Mutating a nanobody against a winged helix-turn-helix domain-containing protein

The target is a winged helix-turn-helix domain-containing protein: MEFIKPRRKITYKERIQQIGELLNKYGEVSQIDLFKKWQITPHYIRTLLLYAKQVYTYAEYDEENGVLYIPERKQKGEASNE

The starting nanobody, numbered sequentially rather than by an antibody scheme: QVQLQESGGGLVMTGGSLRLSCAVSGRTSSIFFMAWFRQAPGKEREFVSGMLWGGDYSYSADSVKDRFTISRDKTKNTVYLQMNSLKPEDTAVYYCAALGLDASGPADDPETYYYWGQGTQVTVSS

The predicted pose of the binder on its target:
Amino acid sequence: MEFIKPRRKITYKERIQQIGELLNKYGEVSQIDLFKKWQITPHYIRTLLLYAKQVYTYAEYDEENGVLYIPERKQKGEASNE
Amino acid sequence: QVQLQESGGGLVMTGGSLRLSCAVSGRTSSIFFMAWFRQAPGKEREFVSGMLWGGDYSYSADSVKDRFTISRDKTKNTVYLQMNSLKPEDTAVYYCAALGLDASGPADDPETYYYWGQGTQVTVSS
């Protein structure tokens, strides 16, 4: 009997792309969302979110709540995050 | 592809300061995160401090976060580690390391990194 082989590990490039998809779809993406999604460490998540802010220049980072968001979409009506 | 060269190590008294440099050359456009690691005799290589190559985000290990500061000169391909209030337990070989976007794994785990310098010795005496 053979167990299911481990999946290939997700690269930083792939994670940044997924963050962009979540950001554009929901108007924001939080540390909590990414922890639920990936089960990775807080420093790993923080590195990803702060790099994503550099890539997705239309986004801002709320340090108090750990949220990367699109300001224009917040002013027009806050999208549900979950 | 990426070459890293540490310098600035040496002997220093407890309470003293030292500044390490890491010169970065080669395909530097592939780098997104830079880190310093250290290894004391008989111990595993451990994370000291790291920063995003293009940004202002940085973080350090709890044991050094109030004494060591990572930085870079944006006009040079050089990363620094400013070490203040040095203690004998800081004695180690210090390594510069670089991380690209095809890596997978935490940026504070040495097994995540492919590019390493040769190391520079820091010795803190009483």

All structures and effects described here come from computation, not from experiment.

The first design combines G54->S in CDR2 with S104->V in CDR3. Binder G54 only grazes target Q54, while S104 rests against target K9. The predicted outcome is a large loss of affinity. The variant has no reliable bound pose, so contacts cannot tell us which mutation is responsible. The starting nanobody remains the current lead.

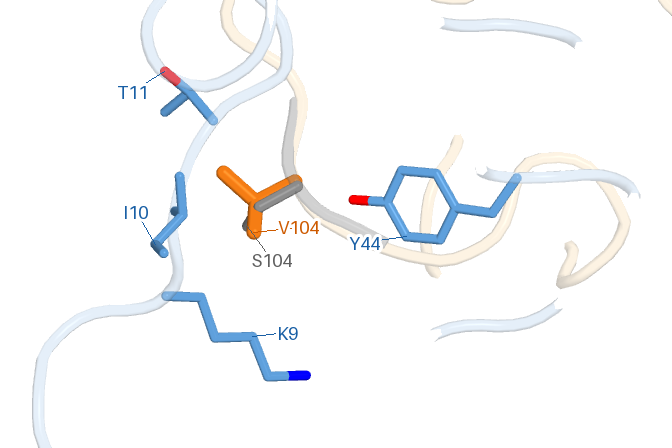
S104->V overlaid on the earlier pose, with the old side chain in gray, the new one in orange, and target K9, I10, T11 and Y44 in blue. Dashes in these pictures mark polar contacts in a single prediction; the text counts only contacts that most of the models share.

Next comes L101->I in CDR3. The leucine forms backbone-to-backbone hydrogen bonds with target Y12 and K13 and lies against K13 and Y51. For this variant, predicted affinity declines sharply, and no convincing complex emerges. Isoleucine branches closer to the main chain than leucine does, which may disturb that backbone pairing.

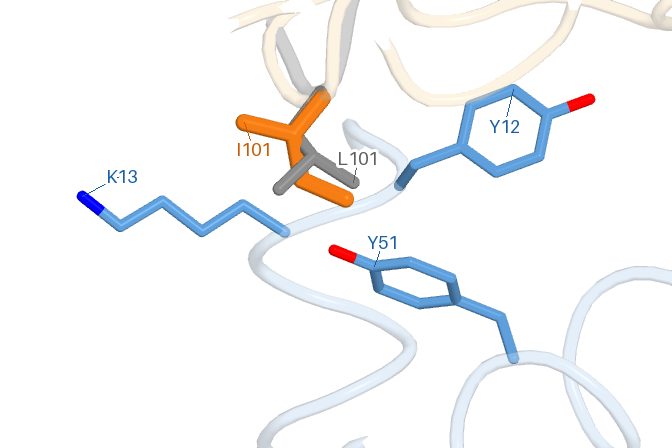
L101->I beside target Y12, K13 and Y51.

Now take L52->A with Y57->R, both in CDR2. L52 touches target L50 and Y51, and Y57 covers R46, T47 and L50 on the same helical face. If you make these mutations, modelled binding goes down steeply. The pose becomes uncertain, plausibly because a methyl group and a charged chain cover the nonpolar surface around target L50 poorly.

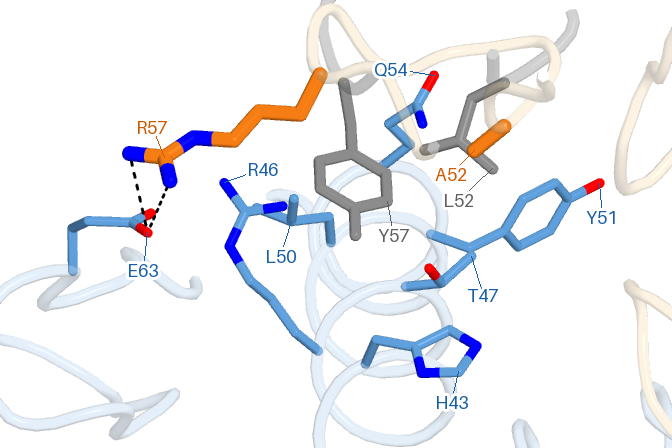
Y57->R and L52->A with target H43, R46, T47, L50, Y51 and Q54.

In CDR3, L99->A is paired with A103->D. Both original residues meet target Y12, L99 by packing and A103 through a hydrogen bond between backbones. The pair is predicted to be affinity-enhancing and becomes the current lead. D103 keeps the hydrogen bond and also leans on Y12, while A99 nearly lets go. Binder F32 gains target L48 and binder T112 gains Y12, although P106 leaves target Y44 and A107 loses its backbone bond to Y12. The loop may settle better around Y12, but neither mutation can be credited alone.

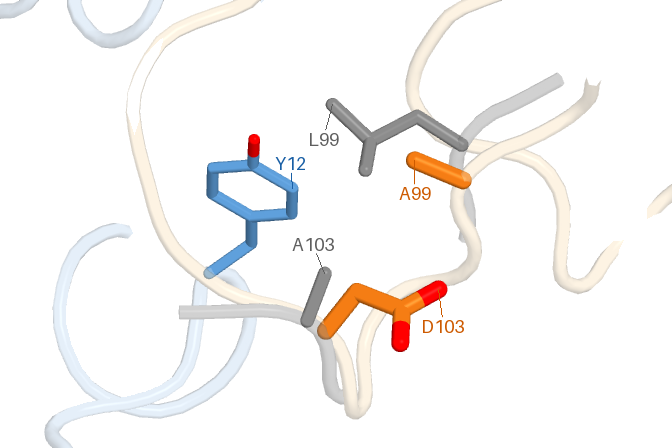
A103->D and L99->A around target Y12.

On this new background come L52->Y and S104->Q. L52 sits by target L50 and Y51, while S104 skims target residues K9 to Y12 and Y44. As modelled, the pair appears to impair binding severely. No dependable pose is found; either larger side chain might crowd the interface.

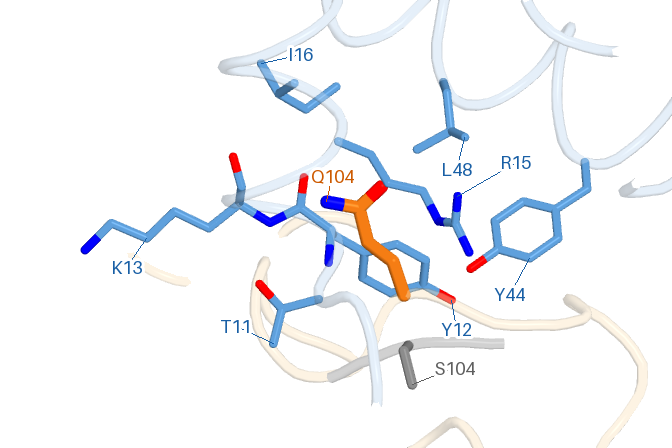
S104->Q overlaid on the earlier pose, near target T11, Y12, K13 and Y44.

The next design carries D103->I and G105->R. D103 bonds to and packs against target Y12, and the G105 backbone hydrogen-bonds to target Y12 and Y44. The prediction is a large loss of affinity, with no trustworthy pose. Glycine permits tight turns and close approaches, so arginine may distort the loop, though losing the aspartate could matter too.

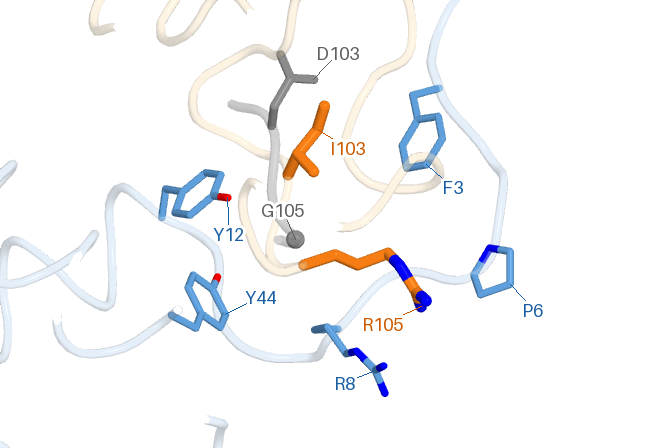
D103->I and G105->R with target F3, P6, R8, Y12 and Y44.

Consider F33->L in CDR1 with A107->P in CDR3. F33 touches target T47 in the starting complex, and A107 has no persistent partner in the current lead. For this variant, computed affinity improves, and both mutations are carried forward. P107 lies against target H43, Y44 and T47, L33 reaches Y12, and binder P106 regains Y44. Binder F32 and L101 give up packing with target L48 and K13, respectively. Proline plausibly stiffens the loop while filling space against the helix, although its effect is not separated from that of L33.

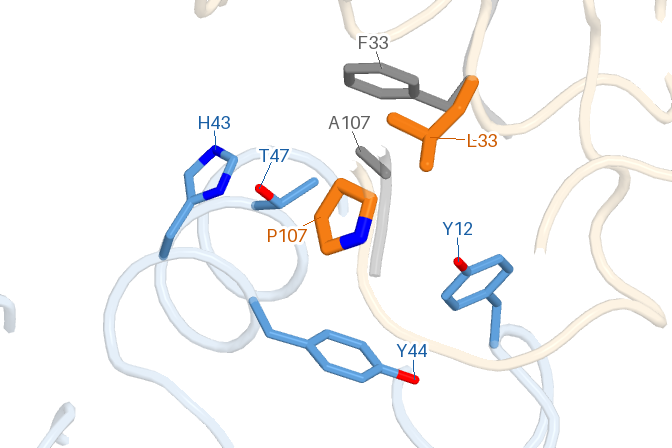
A107->P and F33->L beside target Y12, H43, Y44 and T47.

F32->W is then combined with D102->G. F32, in CDR1, sits among target Y12, T47 and Y51, whereas D102 only brushes target T11. If you make both changes, predicted binding falls a long way, and the nanobody cannot be placed reliably. Tryptophan may be too large for the site, or glycine may loosen CDR3.

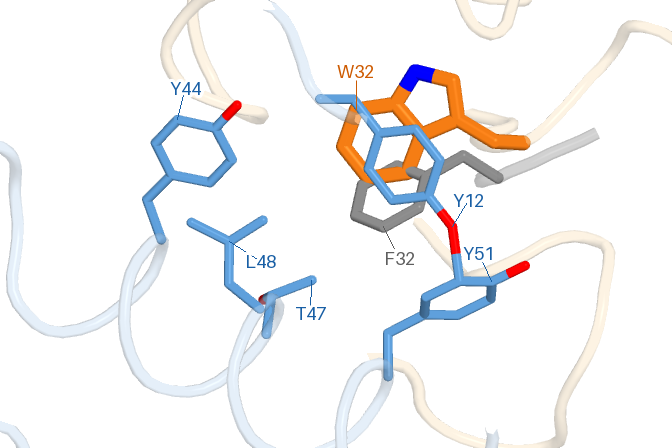
F32->W among target Y12, Y44, T47, L48 and Y51.

Another CDR3 design joins G100->Y to P106->V. G100 is at the fringe of target Y12, and P106 rests on target Y44. The computed effect is affinity-reducing. Y100 adds no real packing despite its size, V106 only grazes Y12 and Y44, and binder L33 loses Y12. The proline ring may be what holds this part of the loop against Y44.

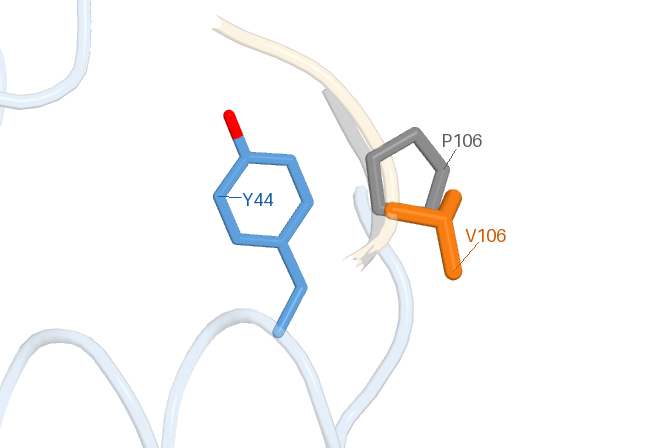
P106->V next to target Y44.

D103->A and P107->A restore two starting residues. D103 engages target Y12, and P107 meets target H43, Y44 and T47. In the model, this appears to weaken binding greatly, leaving no well-defined complex. The result suggests that at least one of D103 and P107 matters in the current lead, where A99 and L33 are also present.

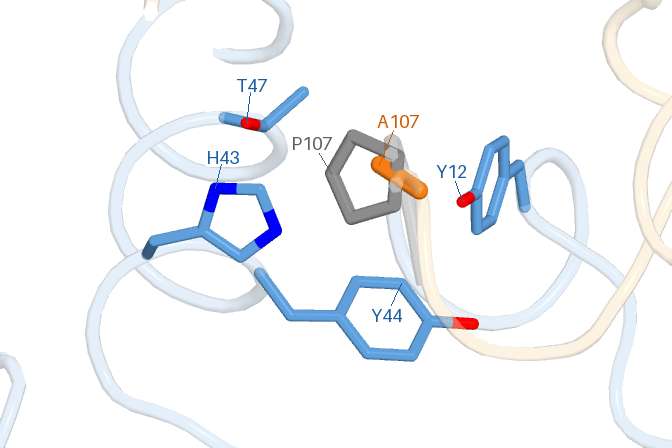
P107->A with target Y12, H43, Y44 and T47.

Back in CDR2, L52->Y is tried with Y59->T. L52 now contacts target T47, L50 and Y51, and Y59 lies against target H43. The expected outcome is a large loss of affinity. Y52 keeps only Y51, T59 has no lasting contact, and binder Y57 stops packing against H43, though L101 regains target K13. Both designs containing Y52 fare badly, which suggests a poor fit for the ring, but each includes another mutation.

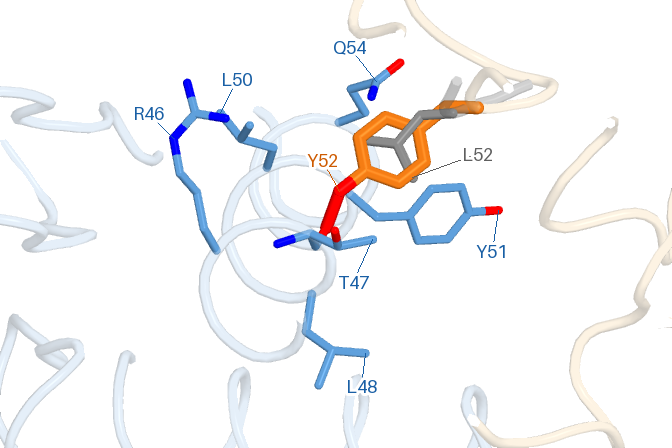
L52->Y facing target R46, T47, L48, L50, Y51 and Q54.

Now pair Y57->S with G105->L. Y57 hydrogen-bonds to target H43 and R46 and spreads over these residues, T47 and L50. The G105 backbone bonds to target Y12 and Y44. For this variant, modelled affinity declines heavily, with no credible pose. Serine probably cannot span the helix as tyrosine does, and leucine may obstruct the close approach that glycine allows.

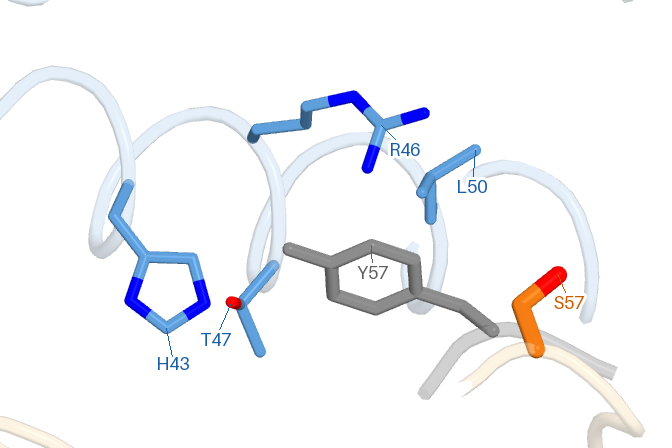
Y57->S overlaid on the earlier pose, with target H43, R46, T47 and L50.

L101->D and D103->G alter residues that pair with the target backbone, L101 at Y12 and K13 and D103 at Y12. They also pack against target Y51 and Y12, respectively. If you make these mutations, predicted binding drops sharply. D101 retains only its bond to K13, and G103 only its bond to Y12. Packing also disappears between binder Y57 and target H43, and between binder P107 and target T47. Backbone pairing seems to need support from side chains, and a carboxylate is probably a poor substitute for leucine beside Y51.

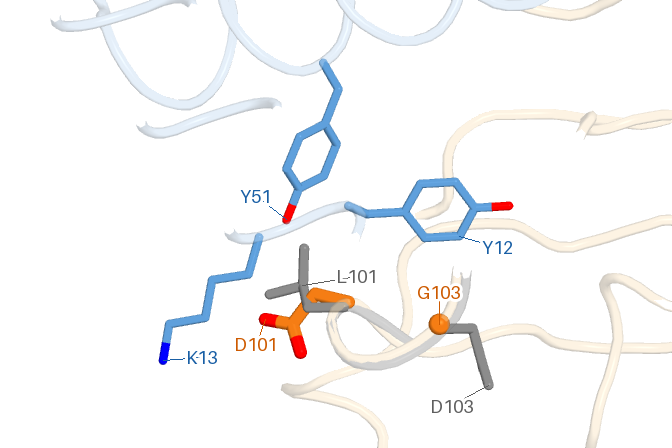
L101->D and D103->G beside target Y12, K13 and Y51.

G55->I changes a CDR2 glycine whose backbone hydrogen-bonds to target Q54. This mutation is predicted to be affinity-reducing. I55 packs against target Y51 and Q54, but the hydrogen bond is gone and binder L52 loses target L50. The added nonpolar contact apparently does not repay what it displaces.

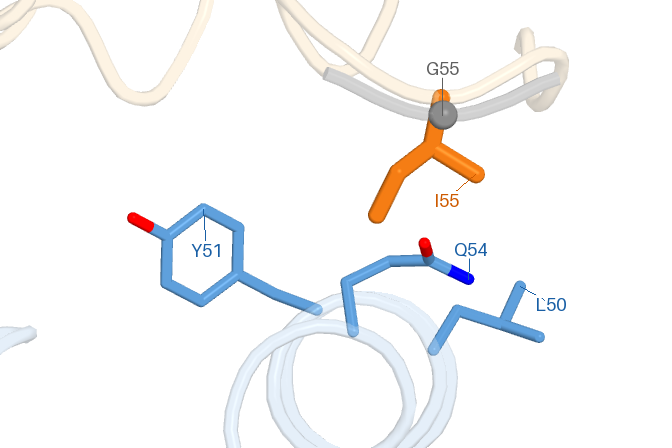
G55->I near target L50, Y51 and Q54.

The next design introduces L33->W and L101->M. L33 touches target Y12, while L101 bonds to the backbone of target Y12 and K13 and rests on Y51. The modelled pair appears to leave binding about the same, so the current lead is retained. M101 preserves the leucine's contacts and adds packing with K13, and W33 shifts to target T47. Meanwhile binder L52 loses T47 and Y57 loses target H43. Gains and losses may cancel, and unbranched, nonpolar methionine seems to fit where isoleucine does not.

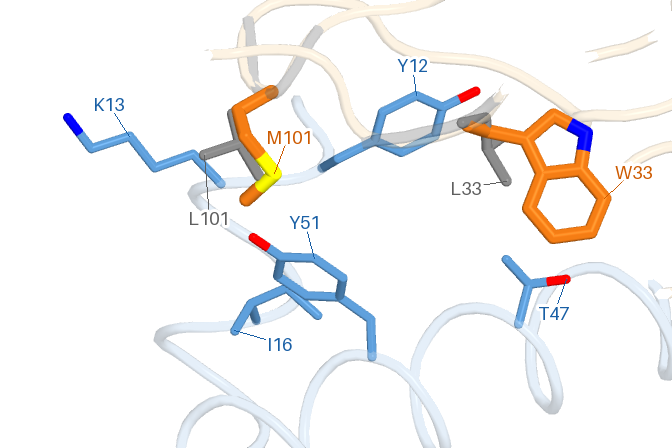
L101->M and L33->W with target Y12, K13, I16, T47 and Y51.

D102->Q comes with T112->W, both in CDR3. D102 lightly touches target T11, and T112 sits against target Y12. The predicted outcome is a large loss of affinity. Q102 merely skims target T11 and K13, and W112 target K9. The binder's S104 backbone gains a bond to Y12, but L33, P106 and P107 lose target Y12, Y44 and T47, respectively. Such scattered losses suggest a shifted loop, perhaps pushed by the bulky tryptophan.

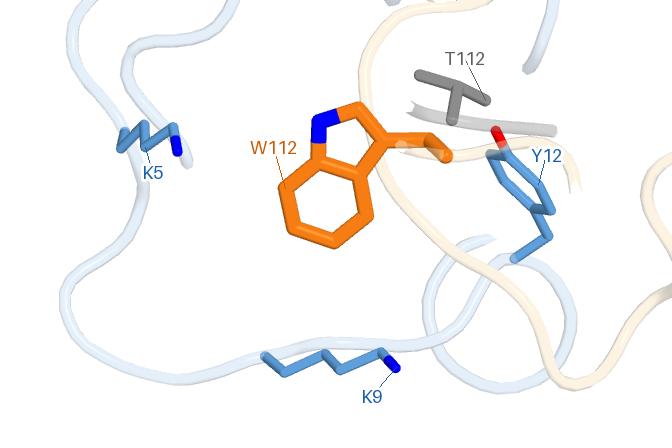
T112->W with target K5, K9 and Y12.

Take L52->I together with Y59->R. L52 meets target T47, L50 and Y51, and Y59 meets target H43. For this variant, computed affinity declines. Both new side chains keep the same partners, so their own contacts do not explain the result. Binder G55 does lose its bond to target Q54, as in G55->I, which hints that this bond is useful.

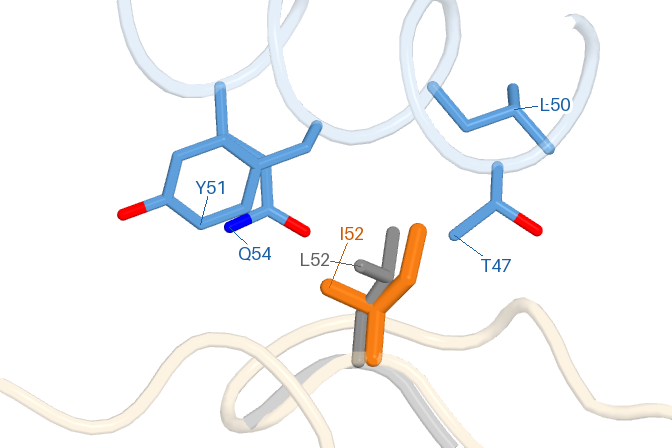
L52->I against target T47, L50, Y51 and Q54.

Y57->A, made alone, removes the side chain of a residue that hydrogen-bonds to target H43 and R46 and also covers T47 and L50. If you make this mutation, modelled binding goes down. A57 scarcely reaches L50, so the loss likely reflects the missing aromatic surface and hydrogen bonds.

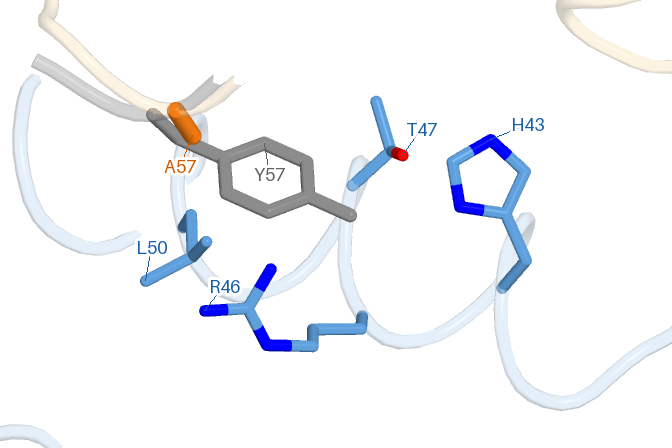
Y57->A beside target H43, R46, T47 and L50.

T112->S removes a methyl group from a CDR3 residue lying against target Y12. The mutation is predicted to be affinity-enhancing and is kept. S112 only grazes Y12, binder L33 loses Y12, and binder P107 loses target T47, so these changes do not account for the gain. A smaller residue might relieve crowding, which would also fit the poor result of the design containing W112.

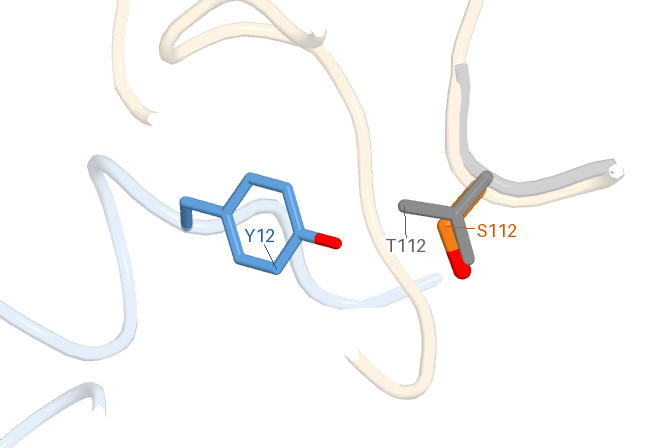
T112->S next to target Y12.

This design is the best overall, with a confidently modelled interface and predicted binding far better than that of the starting nanobody. It carries F33->L, L99->A, A103->D, A107->P and T112->S.

Its sequence is: QVQLQESGGGLVMTGGSLRLSCAVSGRTSSIFLMAWFRQAPGKEREFVSGMLWGGDYSYSADSVKDRFTISRDKTKNTVYLQMNSLKPEDTAVYYCAAAGLDDSGPPDDPESYYYWGQGTQVTVSS

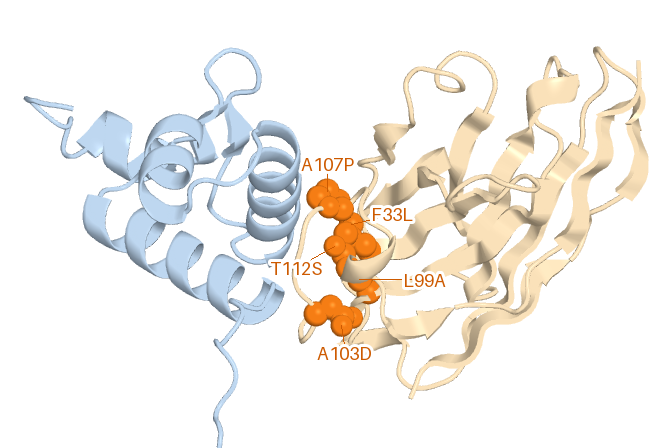
The whole final complex, with the target in pale blue, the binder in pale orange, and side chains that differ from the start as orange spheres.

The predictions favor a binder that surrounds target Y12 while covering the helical face from H43 to Q54. In CDR3, binder positions 101 and 103 pair with the target backbone at Y12, and 101 also at K13. Position 101 suits a nonpolar side chain without branching next to the backbone, leucine or perhaps methionine, that reaches target Y51. Aspartate is favored at 103, in company with alanine at 99. The backbones of S104 and G105 bond to target Y12, G105 also bonds to Y44, and prolines at 106 and 107 lie against Y44, with P107 reaching H43. At 112, serine is preferred to threonine.

In the other loops, the favored binder keeps F32 against target Y12 and Y51, leucine at 52 against T47, L50 and Y51, and glycine at 55 for its backbone bond to Q54. Tyrosine at 57 supplies both packing and hydrogen bonds along the helix, and Y59 covers target H43. Position 33 appears more tolerant.

The clearest things to avoid, each predicted from a single mutation, are isoleucine at 101 or 55 and alanine at 57. Paired mutations argue less directly against larger rings at 32, 52 and 112, bigger side chains at 104 and 105, and removal of either proline. Against this target, the predictions reward a close fit with intact backbone hydrogen bonds more than added bulk.